The target is D5S17_23030, a UPF0102 protein from Pseudonocardiaceae, or possibly one domain of it.

Target sequence: MTTTATAELGTAGEQLATDHLTGHGMVILARNWRGRNGELDVIATDGDQLIVCEVKTRRAATVALPEDAVDDAKARRIRTLAQEWLDSHGLNACAVRYDIIAIIWPPDGTPQLRHIEEAF

Its site centers on a strand carrying V27, I28 and L29, flanked by helices and by the loops around G47 and L91. A 93-residue minibinder faces it with its second and third helices.

Starting binder: MTTEEKFEKLAELEERMKELLEEIEALAESKEKGEEIPEEIRKLKEELFEVMREFNSIYEEIYESNPQYVEELEPHIITYASLLLKSPQIIKR

This is the structural model for those sequences.
Amino acid sequence: MTTTATAELGTAGEQLATDHLTGHGMVILARNWRGRNGELDVIATDGDQLIVCEVKTRRAATVALPEDAVDDAKARRIRTLAQEWLDSHGLNACAVRYDIIAIIWPPDGTPQLRHIEEAF
Amino acid sequence: MTTEEKFEKLAELEERMKELLEEIEALAESKEKGEEIPEEIRKLKEELFEVMREFNSIYEEIYESNPQYVEELEPHIITYASLLLKSPQIIKR
Repeated sequence: MTTTATAELGTAGEQLATDHLTGHGMVILARNWRGRNGELDVIATDGDQLIVCEVKTRRAATVALPEDAVDDAKARRIRTLAQEWLDSHGLNACAVRYDIIAIIWPPDGTPQLRHIEEAF
Repeated sequence: MTTEEKFEKLAELEERMKELLEEIEALAESKEKGEEIPEEIRKLKEELFEVMREFNSIYEEIYESNPQYVEELEPHIITYASLLLKSPQIIKR
């Protein structure tokens, strides 16, 4: 199917990201988890630690590198939200890894995925 | 596998996860504080994660094809994942 509206692209990108994570042996714990001051895209585990994964999906672009990063302010928000999730489940001592999955999904429908482990 | 067979398998896997957690808790309760975690507990935790992976795989198939049948399965997997992650670092990748 061809690329659709922005919201549908984000949903398709998130599905591609979760398929990637499960294909690498992870278990998905939550998608689009809403905390007090934002939401986390994907929360997963490899059995030893929590993996909090930010998913960035966009149509083909000429320069992708700056948008693959999470700036310091967003990184702080994500860490705060992750601690909120951990607190809600009694997991105060659980290790957390923060990843980025960057997806470029051009209009021709062939997505390209980069998984950046420990991105921040 | 039919959708009904997938739901039946999920129920079997959830029961297996419950059994594994009960065994882990029983063995852990019999241990003195500070003792090294027994190989039996390590093996049970590894099996628990494999069962969780199988559960998650089938859940994802149902979610993709028949989202109307997916109700509260995520709360169950989070419960087992939370208990697994609270334990000492005895599970190896």

All structures and outcomes here are computed predictions, unverified by measurement. Mutations are always in the binder, and each mutant is made from and compared with the template, the best design so far.

Problem: Binder E64 has no steady target contact. Is E64D worth making?

Solution: Not for binding; no change is expected. D64 hydrogen-bonds to target Q15 but lies near the like-charged D19, and the effects may cancel.

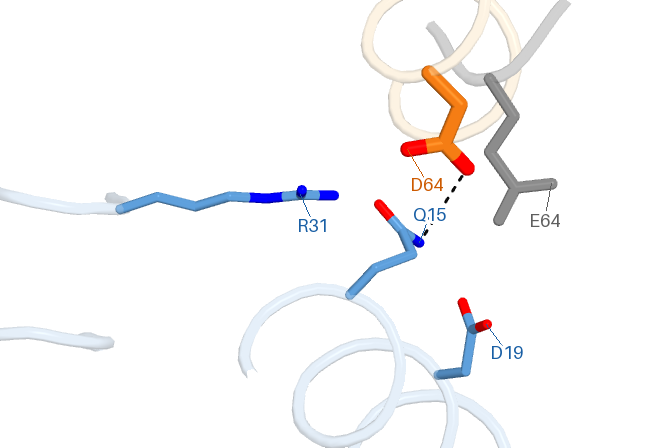
E64D near target Q15, D19 and R31, with the old side chain gray, the new one orange and target residues blue. Here and below, any dashes link polar atoms that lie close in one sampled model; some don't hold up in repeat predictions, and the text doesn't count them.

Problem: F49 rests against target V27, T45, D46 and G47. Would F49H make the binder better?

Solution: Probably not; it looks worse. The mutant cannot be placed reliably, perhaps because the smaller, polar histidine covers this patch poorly.

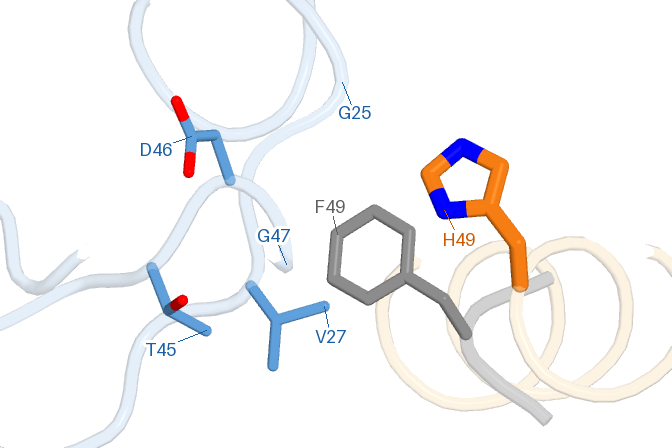
F49H, overlaid on the template's pose, with target V27, T45, D46 and G47.

Problem: L84 touches target G47, and L85 touches D48, Q49, L91 and C94. If L84H/L85T were made, would binding suffer?

Solution: Yes, badly, by prediction. No dependable pose emerges. Losing two hydrophobic side chains is the likely cause, though their shares cannot be separated.

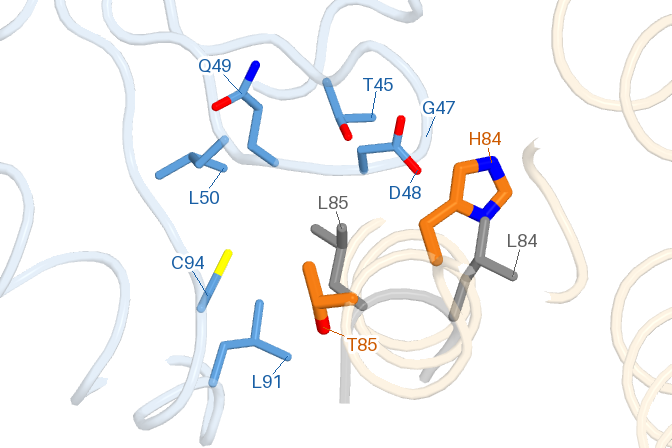
L84H/L85T with target G47, D48, Q49, L91 and C94.

Problem: R53 lies against target G25 and V27, while E60 forms a salt bridge with target R31. Any binding penalty from R53H/E60R?

Solution: Yes, a heavy one is predicted. The pose is uncertain. R60 might repel target R31, but H53 could also contribute.

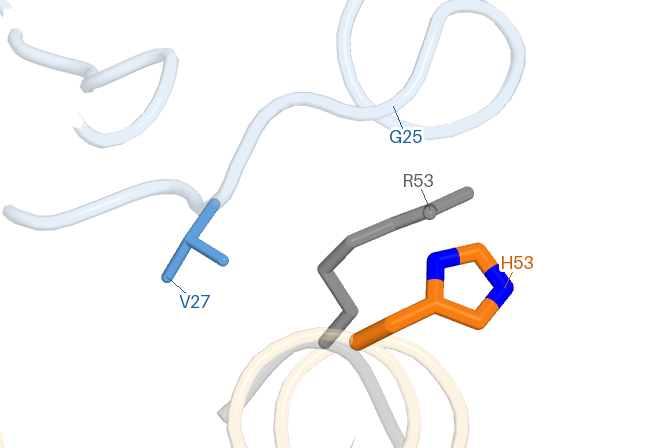
R53H, overlaid on the template's pose, with target G25 and V27.

Problem: E60 pairs with the charge of target R31. Is E60Q worth it?

Solution: Probably, yes; a gain in binding is predicted. Q60 hydrogen-bonds to target R31 and also packs against I28. A neutral amide may sit beside that hydrophobic residue more comfortably than a carboxylate. This mutant becomes the template.

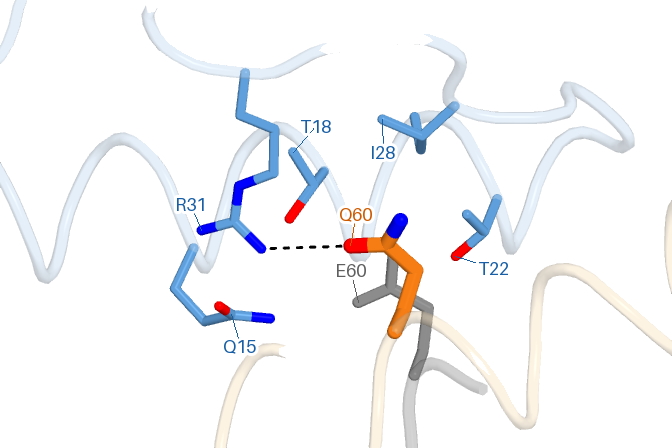
E60Q with target I28 and R31.

Problem: Q60 contacts target I28 and R31. Would Q60S improve the binder?

Solution: Probably not; it looks much worse. S60 keeps no steady contact, presumably being too short to reach either partner.

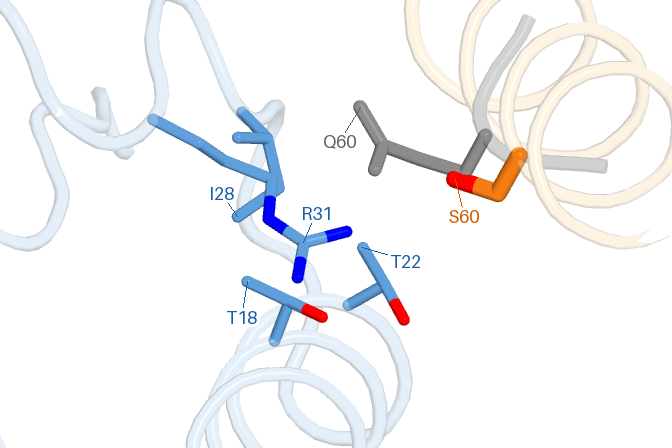
Q60S with target I28 and R31.

Problem: R53 touches target G25 and V27; N56 touches V27 and I28 and hydrogen-bonds to the I28 backbone. Would binding suffer with R53W/N56E?

Solution: Yes, a steep fall is expected. The model finds no convincing pose. Tryptophan may crowd the strand, and glutamate cannot donate a hydrogen bond as asparagine can; either could matter.

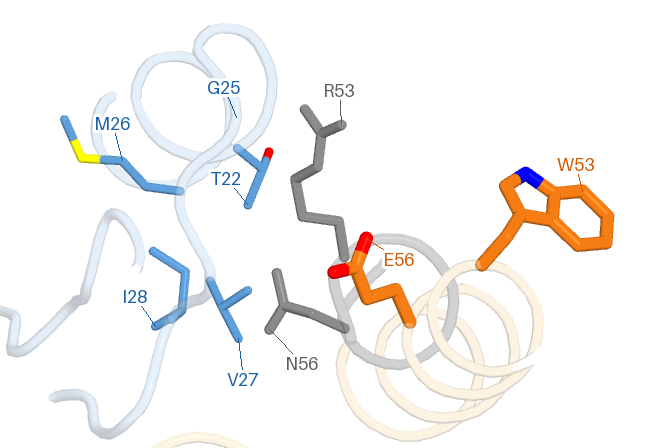
R53W/N56E with target G25, V27 and I28.

Problem: Q60 lies against target I28 and hydrogen-bonds to R31. Any binding penalty from Q60Y?

Solution: Yes, a penalty is predicted. Y60 keeps the packing but loses the hydrogen bond, suggesting that this position benefits from both.

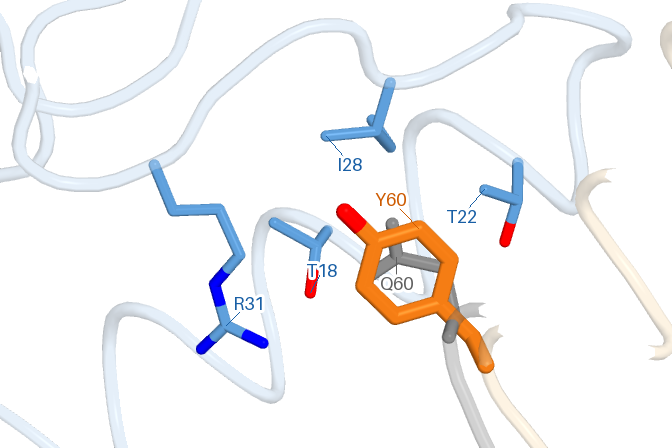
Q60Y with target I28 and R31.

Problem: R53 touches target G25 and V27, I78 touches L29, W85 and H89, and I90, in a binder loop, grazes D48. Is R53K/I78T/I90V worthwhile?

Solution: Not for binding, which is expected to stay level. K53 keeps both contacts, T78 keeps only target L29, and V90 has no steady partner. The lost contacts seem dispensable in this combination.

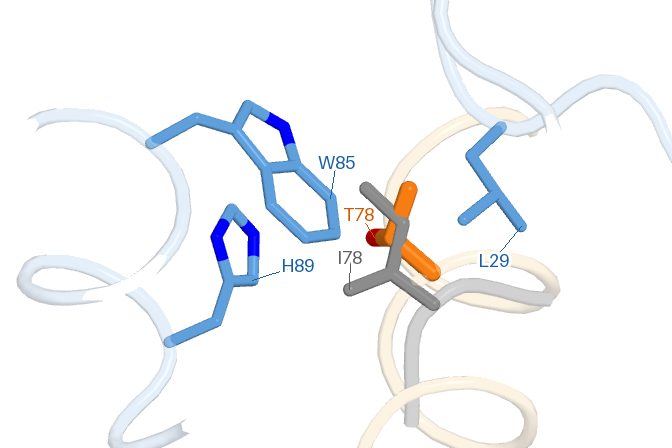
I78T with target L29, W85 and H89.

Problem: I41 and L73 have no steady target contact, and E64 now touches target Q15, near the like-charged D19. Would I41L/E64L/L73V make the binder better?

Solution: Probably, yes. L64 keeps the Q15 contact without the charge, while L41 and V73 still have no target partner. Reduced repulsion or altered packing within the binder could explain it, but no mutation is isolated. All three enter the template.

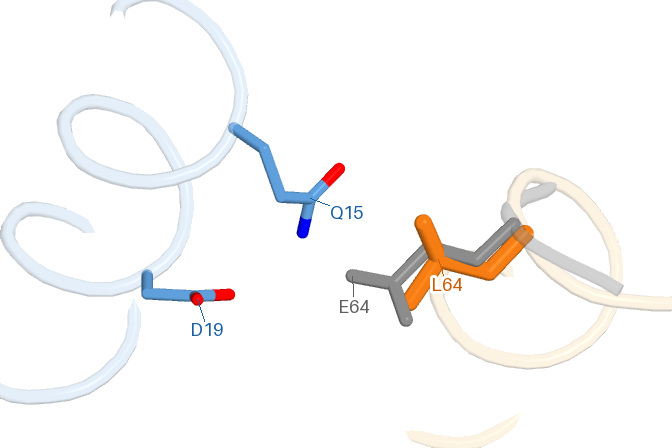
E64L with target Q15 and D19.

Problem: Q60 contacts target I28 and R31, and K86 touches target L91. If Q60E/K86R were made, would binding suffer?

Solution: Yes, it is predicted to suffer greatly. E60 regains its salt bridge but leaves target I28, and binder N56 loses its hydrogen bond to that residue's backbone. R86 keeps target L91 and bonds to the backbone of H89 and G90. The weakened hold on I28 may outweigh these additions.

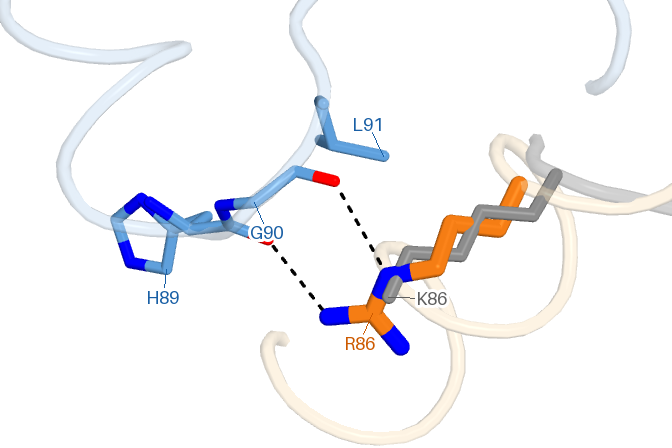
K86R with target H89, G90 and L91.

Problem: E74 only brushes target L29 and A30. Any binding penalty from E74I?

Solution: Yes, a large one in the model. I74 has no steady target contact, but so small a change in contacts does not explain the drop.

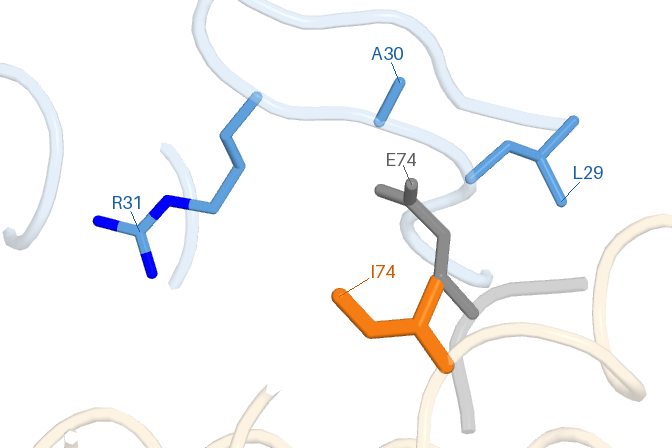
E74I with target L29, A30 and R31.

Problem: N56 touches target V27 and hydrogen-bonds to the I28 backbone; K86 touches target L91. Is N56T/K86L worth it?

Solution: Probably not; binding is predicted to fall sharply. T56 keeps the packing but loses the bond, and the binder shifts, bringing L86 onto target D48, Q49 and C94. Binder E74 and L83 gain contacts, while Q60, I77 and I78 part from target I28, V27 and H89, respectively. Either mutation might drive the shift.

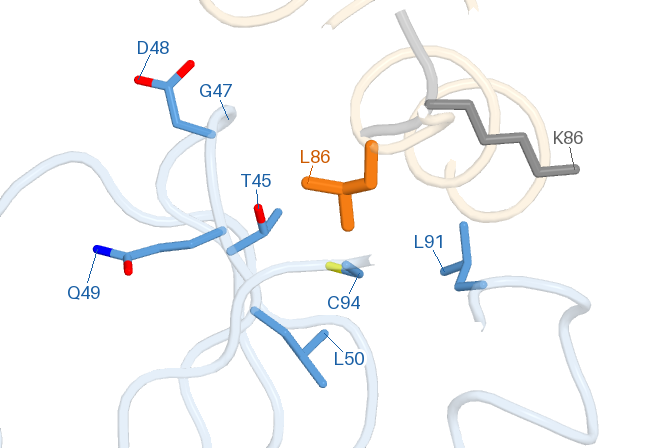
K86L with target D48, Q49, L91 and C94.

Problem: R53 rests on target G25 and V27, and E74 skims L29 and A30. Would R53K/E74K give a better binder?

Solution: Probably not; it looks far worse. K53 has no steady contact and K74 meets target H89, while binder F49, I77 and S82 lose target T45, V27 and L91, respectively. Since an earlier mutant tolerates K53, suspicion falls on E74K.

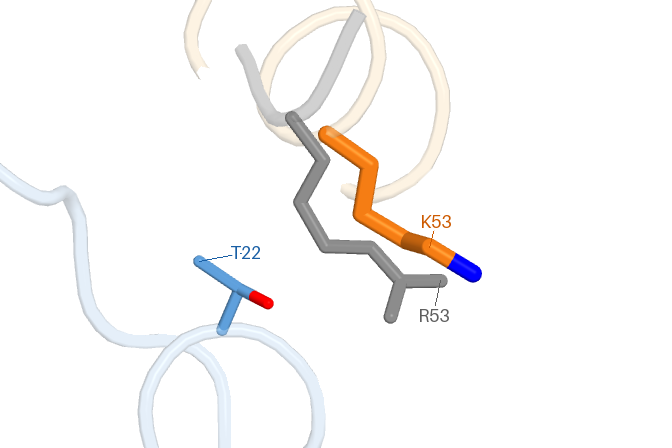
R53K near target T22, with the template overlaid on the mutant's pose.

Problem: L64 leans on target Q15. If L64R were made, would binding suffer?

Solution: No, it is expected to hold steady. R64 trades that contact for a salt bridge with target D19, apparently an even exchange. The template keeps L64.

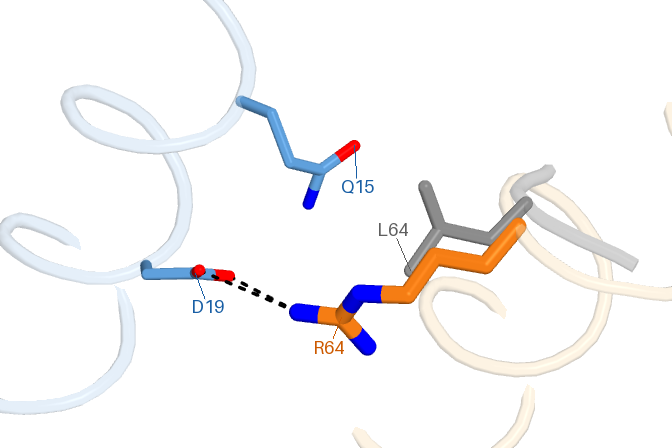
L64R with target Q15 and D19.

Problem: V70 has no steady target contact, I77 touches target V27, and I78 touches W85 and H89. Any binding penalty from V70P/I77L/I78V?

Solution: Yes, a severe one is predicted. P70 has no target partner, L77 keeps V27 and V78 adds L29, but binder Q60 loses its hydrogen bond to target R31. Proline may distort the third helix, though it is not tested alone.

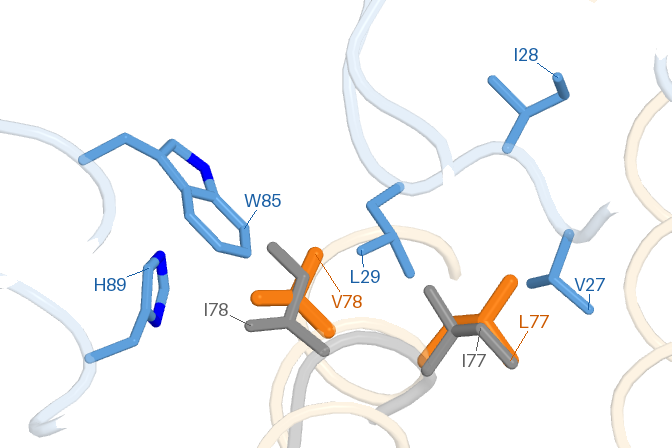
I77L/I78V with target V27, L29, W85 and H89.

Problem: R53 contacts target G25 and V27, and I78 contacts W85 and H89. Is R53Q/I78V worth making?

Solution: Probably, yes; stronger binding is predicted. Q53 packs against target G25 and hydrogen-bonds to its backbone, and V78 adds L29. Binder N56 gains hydrogen bonds to target T22 and the M26 backbone. The shorter side chains may let the helices settle closer, though neither can be credited alone. Both enter the template.

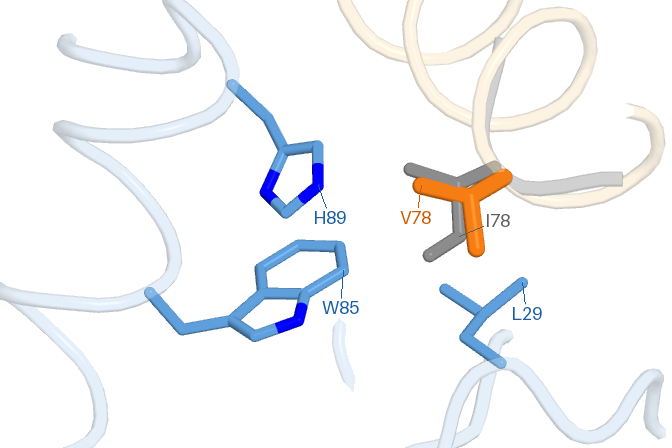
I78V with target L29, W85 and H89.

That template is the best design overall. It carries I41L/R53Q/E60Q/E64L/L73V/I78V and is predicted to bind far better than the starting binder, with a confidently modelled interface.

Final binder: MTTEEKFEKLAELEERMKELLEEIEALAESKEKGEEIPEELRKLKEELFEVMQEFNSIYQEIYLSNPQYVEEVEPHIVTYASLLLKSPQIIKR

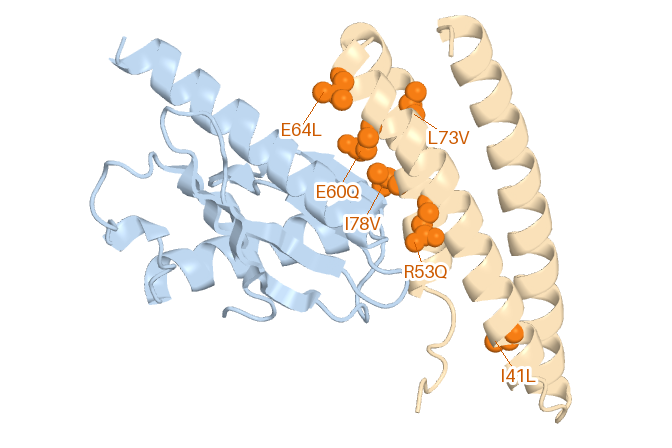
The final complex, with the target pale blue, the binder pale orange and side chains that differ from the start shown as orange spheres.

The predictions favor hydrophobic cover for the target's strand and neighboring loops. Binder F49, M52 and I77 gather around target V27, binder V78 and A81 meet L29, and binder L85 lies against L91 and C94.

They also favor neutral amides along the second helix: Q53 for the backbone of target G25, N56 for target T22 and the backbone of M26 and I28, and Q60 for target I28 and R31. Glutamine at 60 has the clearest support, since it is tested alone. Position 64 is more forgiving, accepting leucine or arginine.

The modelled results argue against histidine at binder position 49, a short, aromatic or charged residue at 60, and replacing E74 despite its faint contacts. Combinations that remove N56, make both 84 and 85 polar, or put proline at 70 also fare badly. An added salt bridge or hydrogen bond is no assurance of better predicted binding, especially when the hold on the target's strand loosens.